# Redesigning a minibinder against an Actinomycetes Nudix protein

The target was a Nudix hydrolase domain-containing protein from Actinomycetes.

Target sequence: MRKIVRRSVRAILIDEDDRLVLIKRIKPGSSPYWTTPGGGLESTDATLEAALRRELREELGAEADGFAQVFLFTAPDGDGVSVQHFFACRLVRLHEAERTGPEYADPSRGGYELDRVTIDELSAVDLKPDVLKGFIASNEEALLSV

Starting binder sequence: MSKLEQEVFDVVMDQLGALFDDEEKFKKQVKKILKNFMKDGKLGNISFSKMAKEFKKIGVDEDDFGVLNADLFIALRKLKK

Structure prediction before any mutation:
């Protein structure tokens, strides 16, 4: 098996109106792009779900339920691979003022905006990784039934 | 290979294949596991917990196998008539 140099957890986070809750990244001089909320695994995380719950609180001030791992993305990373574990989940509550991630304290990292996007709107959104768009669009009914 | 078995195989290779240097060896191991667990082509007869144990023996972490369970669910929705 290839060396895994990084594990991350990401949420396909679906709100009460069946929209995806995404992070829009805004950097001066660059086109905006979108990511799913999430981040790297920490040694103190007991499970992948626990890590994702922590990341949702840090990035969005959010709580979610109904976690199901639905997609694994593996990419080259240095002399090994990075692995991203994607979970479908439903938004329970969100209080953006409660987010605490260190990236929000550093203006030099650019802007981080919460964005709510329907699956139909994904074609106009530069979502990273790009293969995730195809996965979500192809599995809309199953994902919305979580 | 049944249609269900082929769909599961394609999902496994697409989602997990990049974890392994020797993809051809992994492919053969996966075919063997799926043949044993999917003989009758019926989704309801598959023991995911037992299949997860076989995948763990060939290096697939239980966390990575979780994707397989969800992917089978999604694949079934695509195969529904």
């Amino acid at each position: 098996m290839r060396k895994i140099v990084r594990r991350s957890v990401r949420a396909i986070l679906i709100d009460e109106d069946d929209r995806l809750v995404l992070i829009k990244r805004i950097k001066p001089g660059s086109s905006p792009y979108w990511t799913t909320p999430g981040g790297g695994l920490e040694s103190t995380d007991a499970t992948l779900e626990a890590a994702l719950r922590r990341e949702l609180r840090e990035e969005l001030g959010a709580e979610a339920d109904g976690f199901a791992q639905v997609f694994l993305f593996t990419a080259p990373d240095g002399d090994g691979v990075s692995v991203q574990h994607f979970f479908a989940c439903r938004l329970v509550r969100l209080h953006e003022a409660e987010r605490t991630g260190p990236e929000y304290a550093d203006p030099s990292r650019g802007g981080y905006e919460l964005d709510r996007v329907t699956i139909d709107e994904l074609s106009a959104v530069d979502l990273k990784p790009d293969v995730l768009k195809g996965f979500i669009a192809s599995n809309e009914e199953a994902l919305l039934s979580v | 290979m049944s249609k269900l078995e082929q769909e599961v195989f394609d999902v496994v290779m697409d989602q997990l294949g990049a974890l392994f240097d020797d993809e051809e060896k992994f492919k053969k191991q996966v075919k063997k596991i799926l043949k044993n667990f999917m003989k009758d082509g019926k989704l309801g007869n598959i023991s995911f917990s037992k299949m997860a144990k076989e995948f763990k023996k060939i290096g697939v972490d239980e966390d990575d196998f979780g994707v397989l369970n969800a992917d089978l669910f999604i694949a079934l929705r695509k195969l529904k008539k």

All structures and outcomes were computed rather than measured, with each effect drawn from comparing predicted interfaces.

## Step 1: Q15Y+R77K

With Q15Y+R77K in the binder, the complex was predicted to be far less stable. Q15, in helix 1, had lain against target F71 and hydrogen-bonded to the backbone of target L72, while R77, in helix 4, only grazed target S145. The variant could not be placed reliably, perhaps because tyrosine could not reproduce the amide's bond.

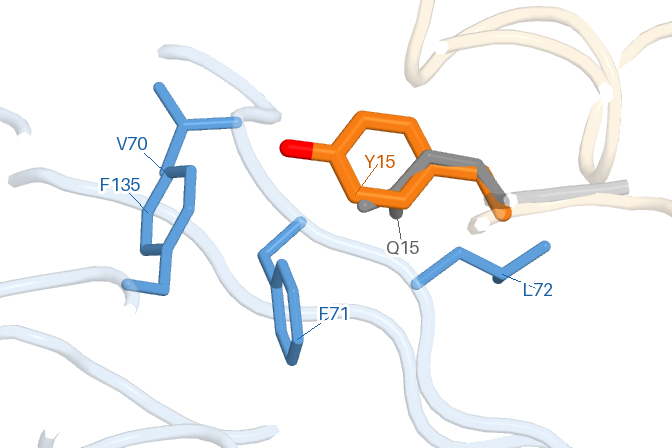
Q15Y beside target F71 and L72, with the old side chain gray, the new one orange and target residues blue. In every panel, a dashed line is a polar contact in that particular model; the text follows the consensus of the predictions, so the two can differ.

## Step 2: A18N+D21Y+V67N+I74S

Swapped into the starting design, A18N+D21Y+V67N+I74S severely impaired predicted binding and left no trustworthy pose. A18 had touched target T74, and D21 had formed a salt bridge with target R2. On helix 4, V67 had covered target Q69, F71 and L72, and I74 had met target V70. Polar groups probably suited that greasy strand poorly.

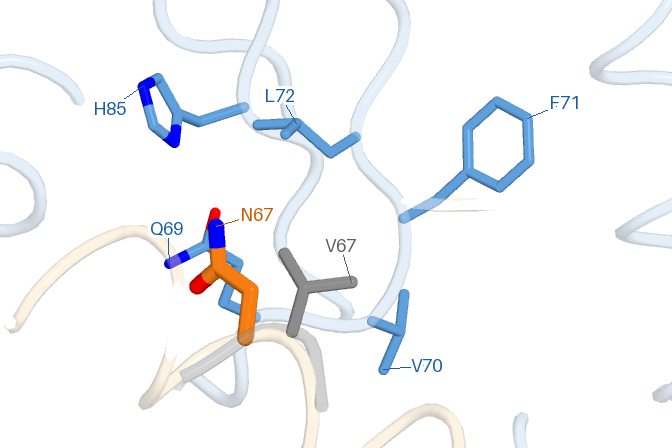
V67N, overlaid on the earlier pose, near target Q69, F71 and L72.

## Step 3: G17S+L19K

In the G17S+L19K variant, the modelled interaction was strongly disfavoured, with no settled placement. G17 had made no lasting contact, but L19 had nestled against target M1 and I4 and bonded backbone to backbone with target R2. Burying a charge there was plausibly costly.

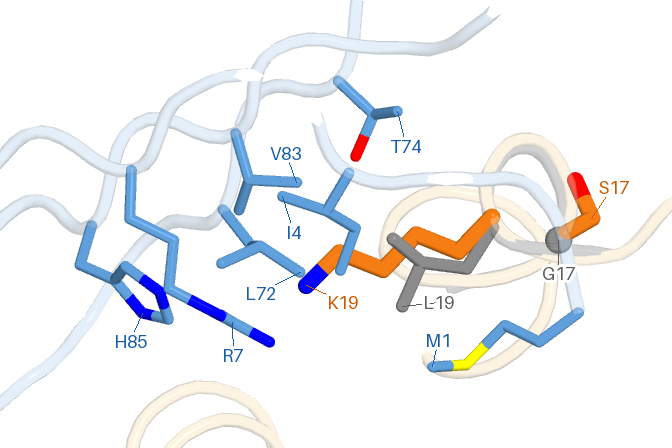
G17S+L19K, overlaid on the earlier pose, near target M1, I4 and R7.

## Step 4: A18R+L19D+D63A

Once the binder acquired A18R+L19D+D63A, the predicted complex was much less stable and its geometry uncertain. Charges replaced nonpolar side chains that had faced target T74, M1 and I4. D63, in helix 4, had rested on target L48, its backbone hydrogen-bonded to target Q69. Any of these changes could have contributed.

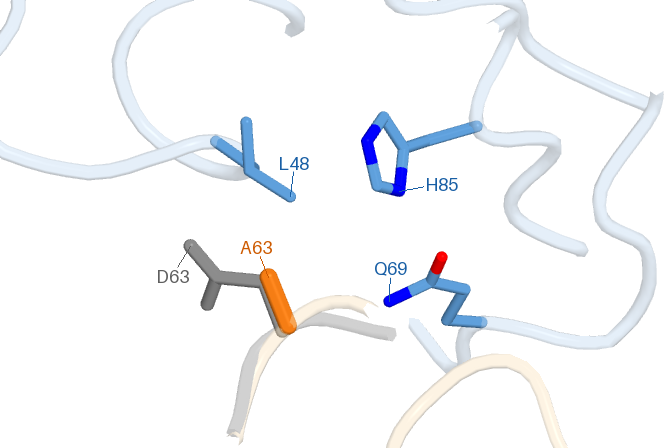
D63A, overlaid on the earlier pose, near target L48, Q69 and H85.

## Step 5: A18L+A70G+F73Y

Introduced into the starting design, A18L+A70G+F73Y boosted predicted binding. Where A18 had reached only target T74, L18 spread across target T74, A75, P76 and V81. G70 gave up the contact with target V70, Y73 stayed free of the target, and Q15 shifted its packing from target F71 to L72. Leucine's broader nonpolar footprint seemed the likeliest cause, although it was not isolated. This became the best design so far.

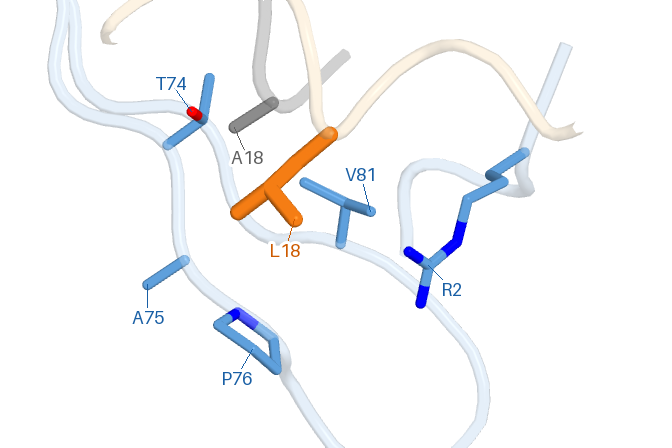
A18L beside target T74, A75, P76 and V81.

## Step 6: L18A+L19F+Y73I

Under L18A+L19F+Y73I, the computed interaction was heavily disfavoured and no dependable pose emerged. Position 73 had been out of contact, so the trouble more likely lay in helix 1. Alanine lacked the reach of L18, and phenylalanine may have crowded the space L19 occupied among target I4, T74 and V81.

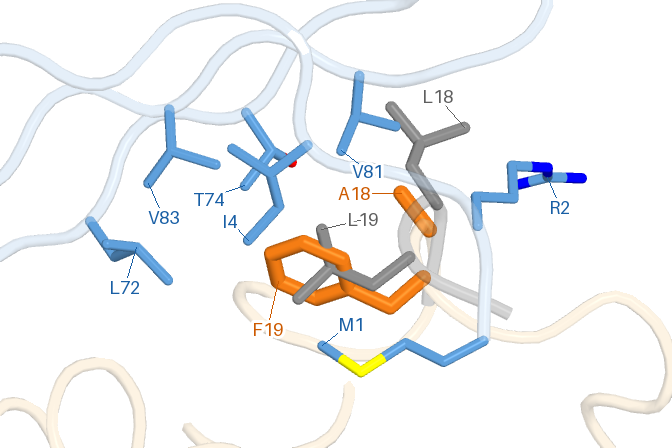
L18A+L19F near target I4, T74 and V81.

## Step 7: Q15K+L18F+L72Q+Y73Q

With Q15K+L18F+L72Q+Y73Q, the complex was expected to be far less stable, and its arrangement was unresolved. Q15 had leaned on target L72, and L18 on the patch around target P76, where a rigid ring may have fitted badly. The binder's own L72 and Y73 had made no persistent target contact.

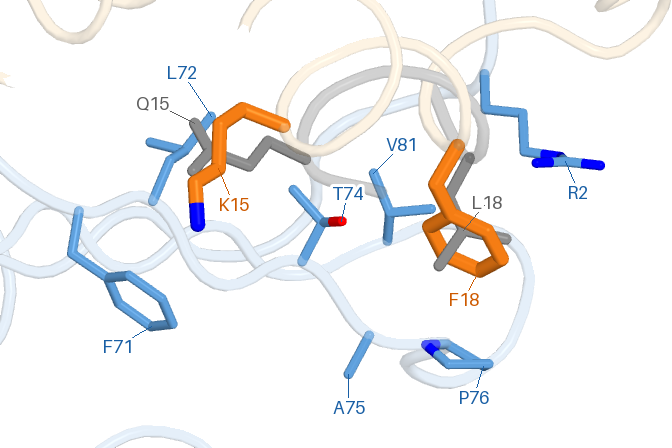
Q15K+L18F near target L72, T74 and P76.

## Step 8: D63F+D64W

Swapped into the best design so far, D63F+D64W sharply weakened predicted binding, leaving the binder without a clear position. D63 had contacted target L48 and Q69, and D64 had paired with target R7. Aromatic rings could not supply that salt bridge and may also have been too bulky.

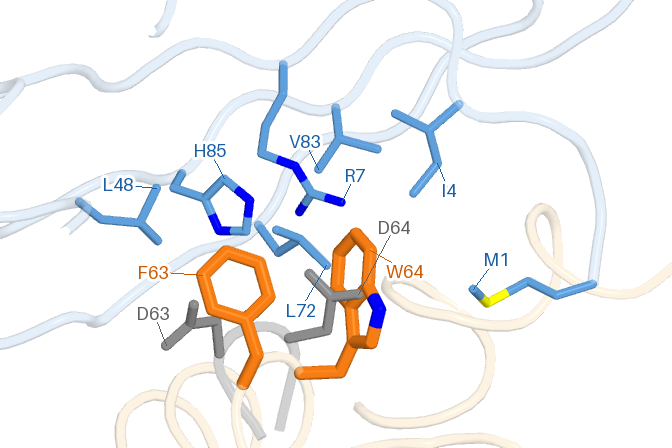
D63F+D64W near target R7, L48 and H85.

## Step 9: L19R+D21Y+D63N

For L19R+D21Y+D63N, the predicted interaction was strongly disfavoured and the pose shifted. R19 kept the backbone bond to target R2 and the packing on target I4 and T74, but lost target V81. N63 left target L48 and merely brushed target Q69 and H85, while binder V67 came off target F71. Closer packing of Y21 on target M1 and R2 apparently did not compensate.

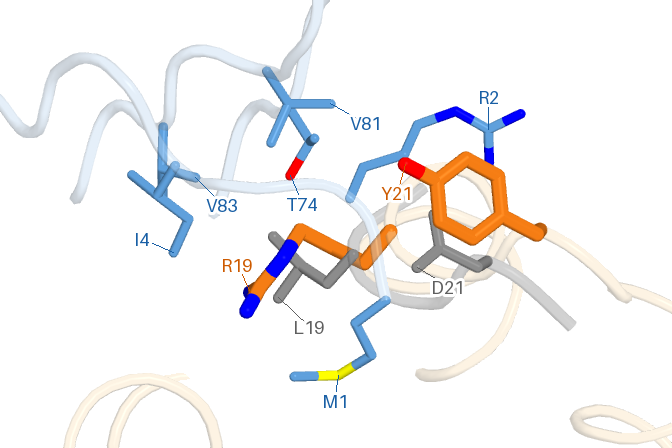
L19R+D21Y near target M1, R2, I4 and V81.

## Step 10: Q15Y+L18A

When the binder took on Q15Y+L18A, the modelled complex was much less stable and had no reliable geometry. Q15 had sat against target L72, its backbone bonded to target T74. A ring there, the loss of leucine's packing on target A75, P76 and V81, or both could have been responsible.

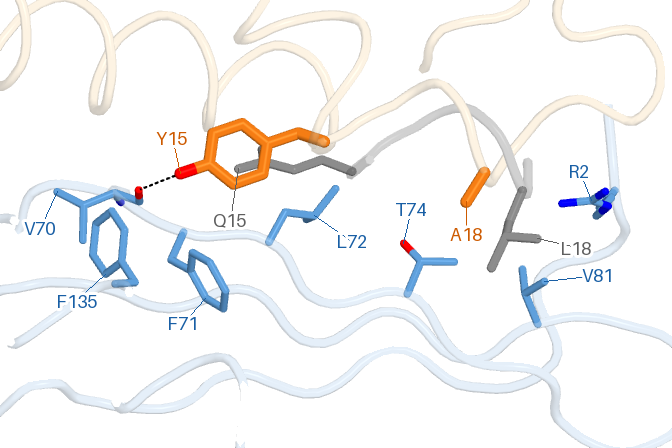
Q15Y+L18A near target F71, L72 and T74.

## Step 11: Q15M+L16Y+L18S+F20L

Placed in the best design so far, Q15M+L16Y+L18S+F20L greatly impaired computed binding, and no convincing pose remained. Q15 and, faintly, L16 had touched target L72, while F20 had rested on target M1. A small polar serine probably could not replace L18 around target P76, though the effects were inseparable.

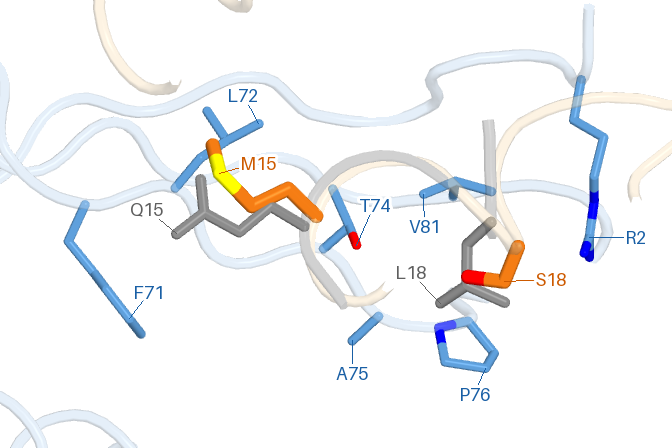
Q15M+L18S, overlaid on the earlier pose, near target L72, T74 and P76.

## Step 12: D63A+D64A+K80R

Under D63A+D64A+K80R, the predicted strength of the interaction was about the same, but the binder sat differently. The aspartates had engaged target L48, Q69 and R7. Now A63 hydrogen-bonded through its backbone to target T74, A64 lay against target F71 and V131, and position 80 remained uninvolved. The acids may therefore have helped select the original pose. These changes were not kept.

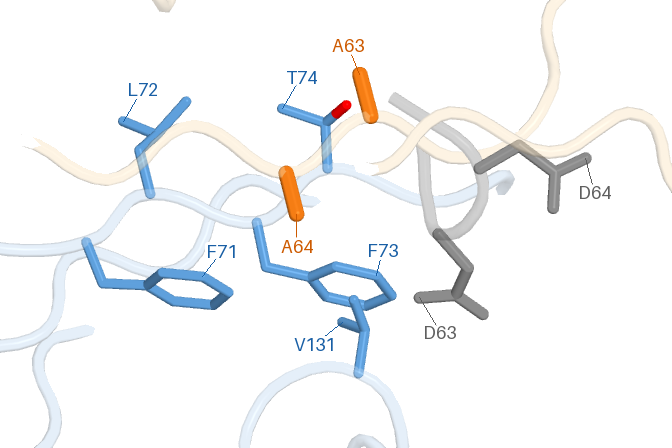
D63A+D64A near target F71, T74 and V131, with the old binder overlaid on the new pose.

## Step 13: L18S+L19D

With L18S+L19D, the complex was predicted to be far less stable, and the binder could not be positioned with confidence. Together the leucines had covered target I4, T74, A75, P76 and V81. As nothing else changed, this pointed fairly directly to a need for nonpolar packing at this end of helix 1.

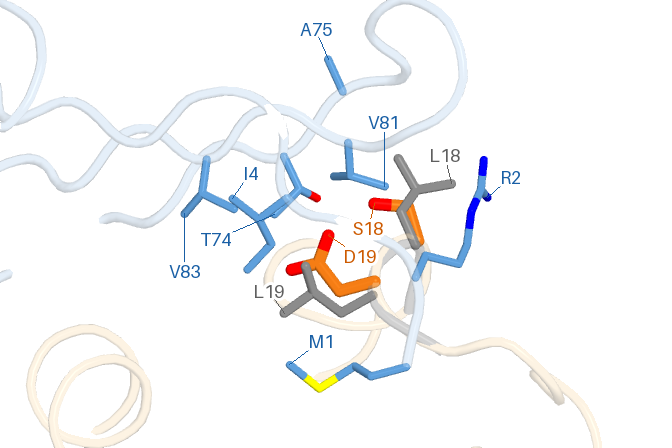
L18S+L19D, overlaid on the earlier pose, near target I4, T74 and V81.

## Step 14: Q15R+L76M+L79A

Swapped into the best design so far, Q15R+L76M+L79A impaired predicted binding. R15 preserved glutamine's packing on target L72 and backbone bond to target T74, and added contact with target F71. Binder positions 76 and 79 had no lasting target contact before or after. The contacts did not explain the decline.

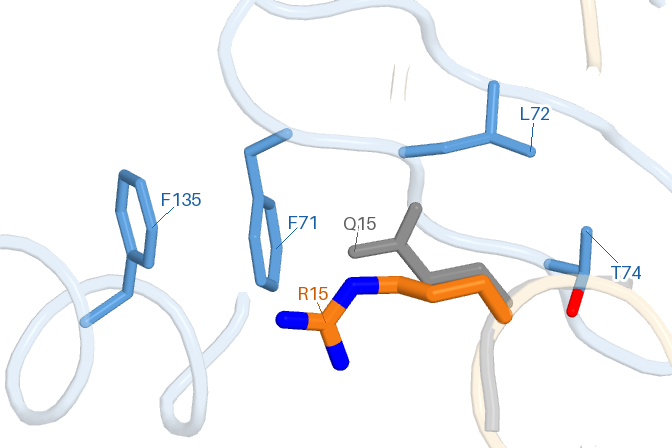
Q15R beside target F71, L72, T74 and F135.

## Step 15: L16F+I74M+R77K

In the L16F+I74M+R77K variant, the modelled interaction was heavily disfavoured and no credible pose was found. L16 had only skimmed target L72, and neither I74 nor R77 had held a steady contact in the step 5 design, so the old contacts offered no explanation.

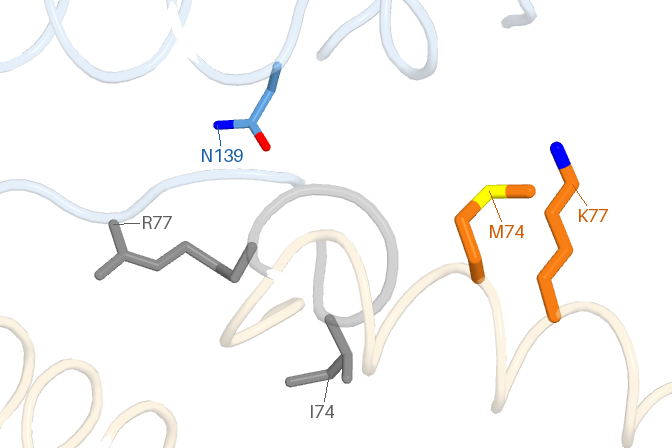
I74M+R77K, overlaid on the earlier pose, near target N139.

## Step 16: L18D+D63N

After the binder acquired L18D+D63N, the computed complex was much less stable, its pose undetermined. Aspartate put a charge where L18 had met target A75, P76 and V81, probably a poor match for that nonpolar surface. Neutralizing D63, which had contacted target L48 and Q69, may have added to the cost.

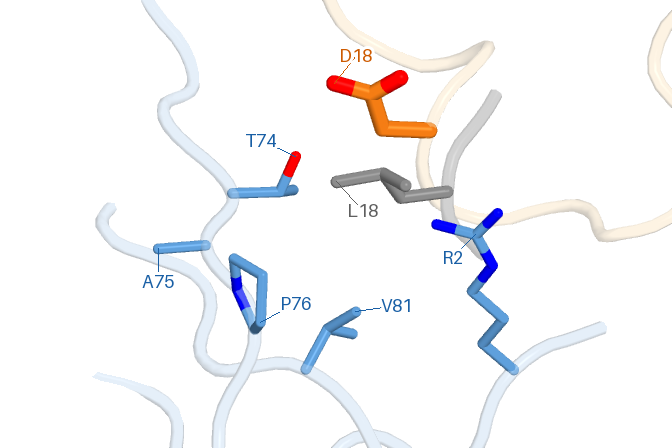
L18D beside target T74, A75, P76 and V81.

## Step 17: L18V+G59L+D64M+L76S

Built into the best design so far, L18V+G59L+D64M+L76S severely weakened predicted binding and left the placement uncertain. Valine was perhaps too short to span the L18 patch, and methionine could not inherit the salt bridge from D64 to target R7. G59 had scarcely reached target M1, and L76 had lain outside the interface.

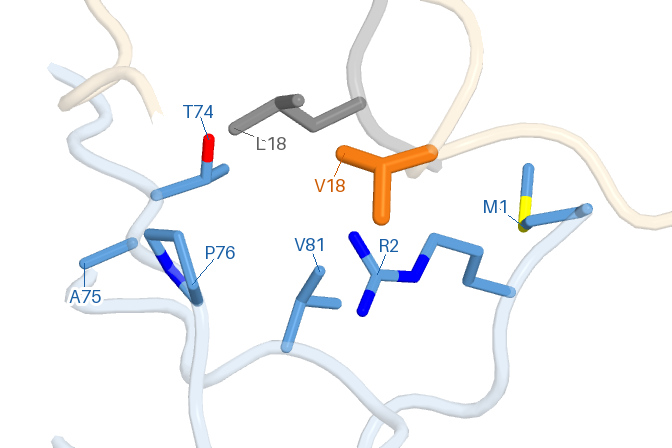
L18V beside target T74, A75, P76 and V81.

## Step 18: L16F+D61E+D71I+I74M

Under L16F+D61E+D71I+I74M, the interaction was predicted to be favoured. F16 turned a glancing contact with target L72 into real packing. Where D61 and I74 had lacked steady partners, loop residue E61 touched target M1 and salt-bridged target R7, and M74 settled against target V70, N139, A142 and L143. Binder Q15 regained target F71, D63 traded target L48 for a salt bridge to target R7, and I71 stayed out of contact.

Longer side chains seemed to close gaps, but L16F+I74M had also appeared in step 15, so the difference lay in adding D61E+D71I, retaining R77, or both. This became the best design so far.

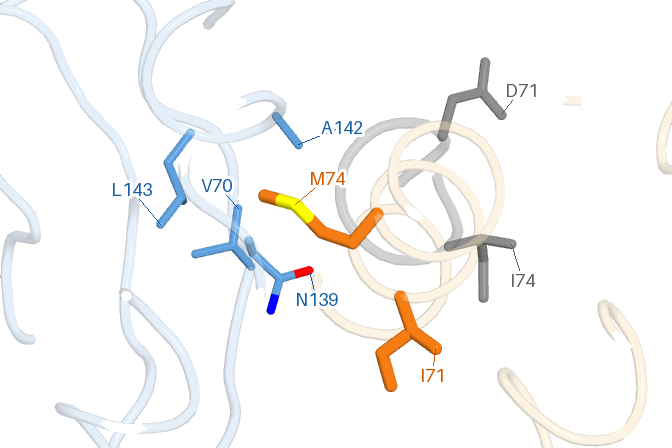
D71I+I74M near target V70, N139, A142 and L143.

## Step 19: F65A+R77K

With F65A+R77K added, the predicted complex was more stable, and both changes were kept. Position 65 had no lasting target contact either way, and K77 rested on target A142 as R77 had, so the benefit was probably indirect. Binder D63 moved from target R7 back to L48, D64 picked up target L72, and Y73 reached target A142. All the step 15 changes were now present, showing how much their effect depended on the surrounding sequence.

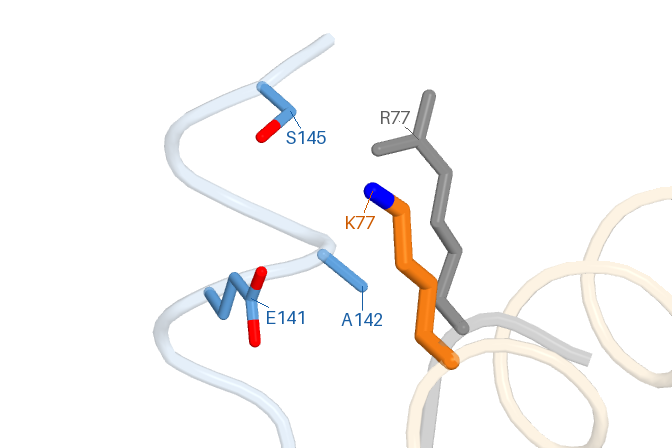
R77K beside target E141, A142 and S145.

## What the target wanted from a binder

The step 19 design was the best overall, with a confidently modelled interface and far better predicted binding than the start. It carried L16F+A18L+D61E+F65A+A70G+D71I+F73Y+I74M+R77K.

Final binder sequence: MSKLEQEVFDVVMDQFGLLFDDEEKFKKQVKKILKNFMKDGKLGNISFSKMAKEFKKIGVEEDDAGVLNGILYMALKKLKK

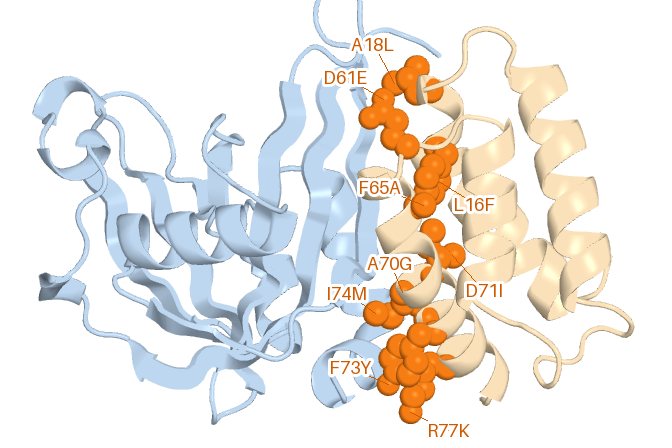
The final complex, with the target pale blue, the binder pale orange and side chains that differ from the start as orange spheres.

The predictions most consistently favoured leucines at binder positions 18 and 19, covering target M1, I4, T74, A75, P76 and V81. Every variant that replaced either leucine fared far worse, whether the substitute was smaller, aromatic, polar or charged, although none was tested alone. Nearby, they favoured keeping Q15, whose amide bonded to the backbone of target L72, and accommodated F16 against that same residue.

On helix 4, the favoured design laid nonpolar V67 over the target strand from Q69 to L72 and extended a long, flexible M74 toward target V70 and L143, with Y73 and K77 against target A142. Acidic E61 and D64 paired with target R7, while D63 met target L48 and Q69.

The predictions thus argued against charge or polarity on the nonpolar patches, and against bulky replacements for the aspartates at 63 and 64. Trimming both aspartates to alanine was tolerated, but came with a different pose and no predicted gain.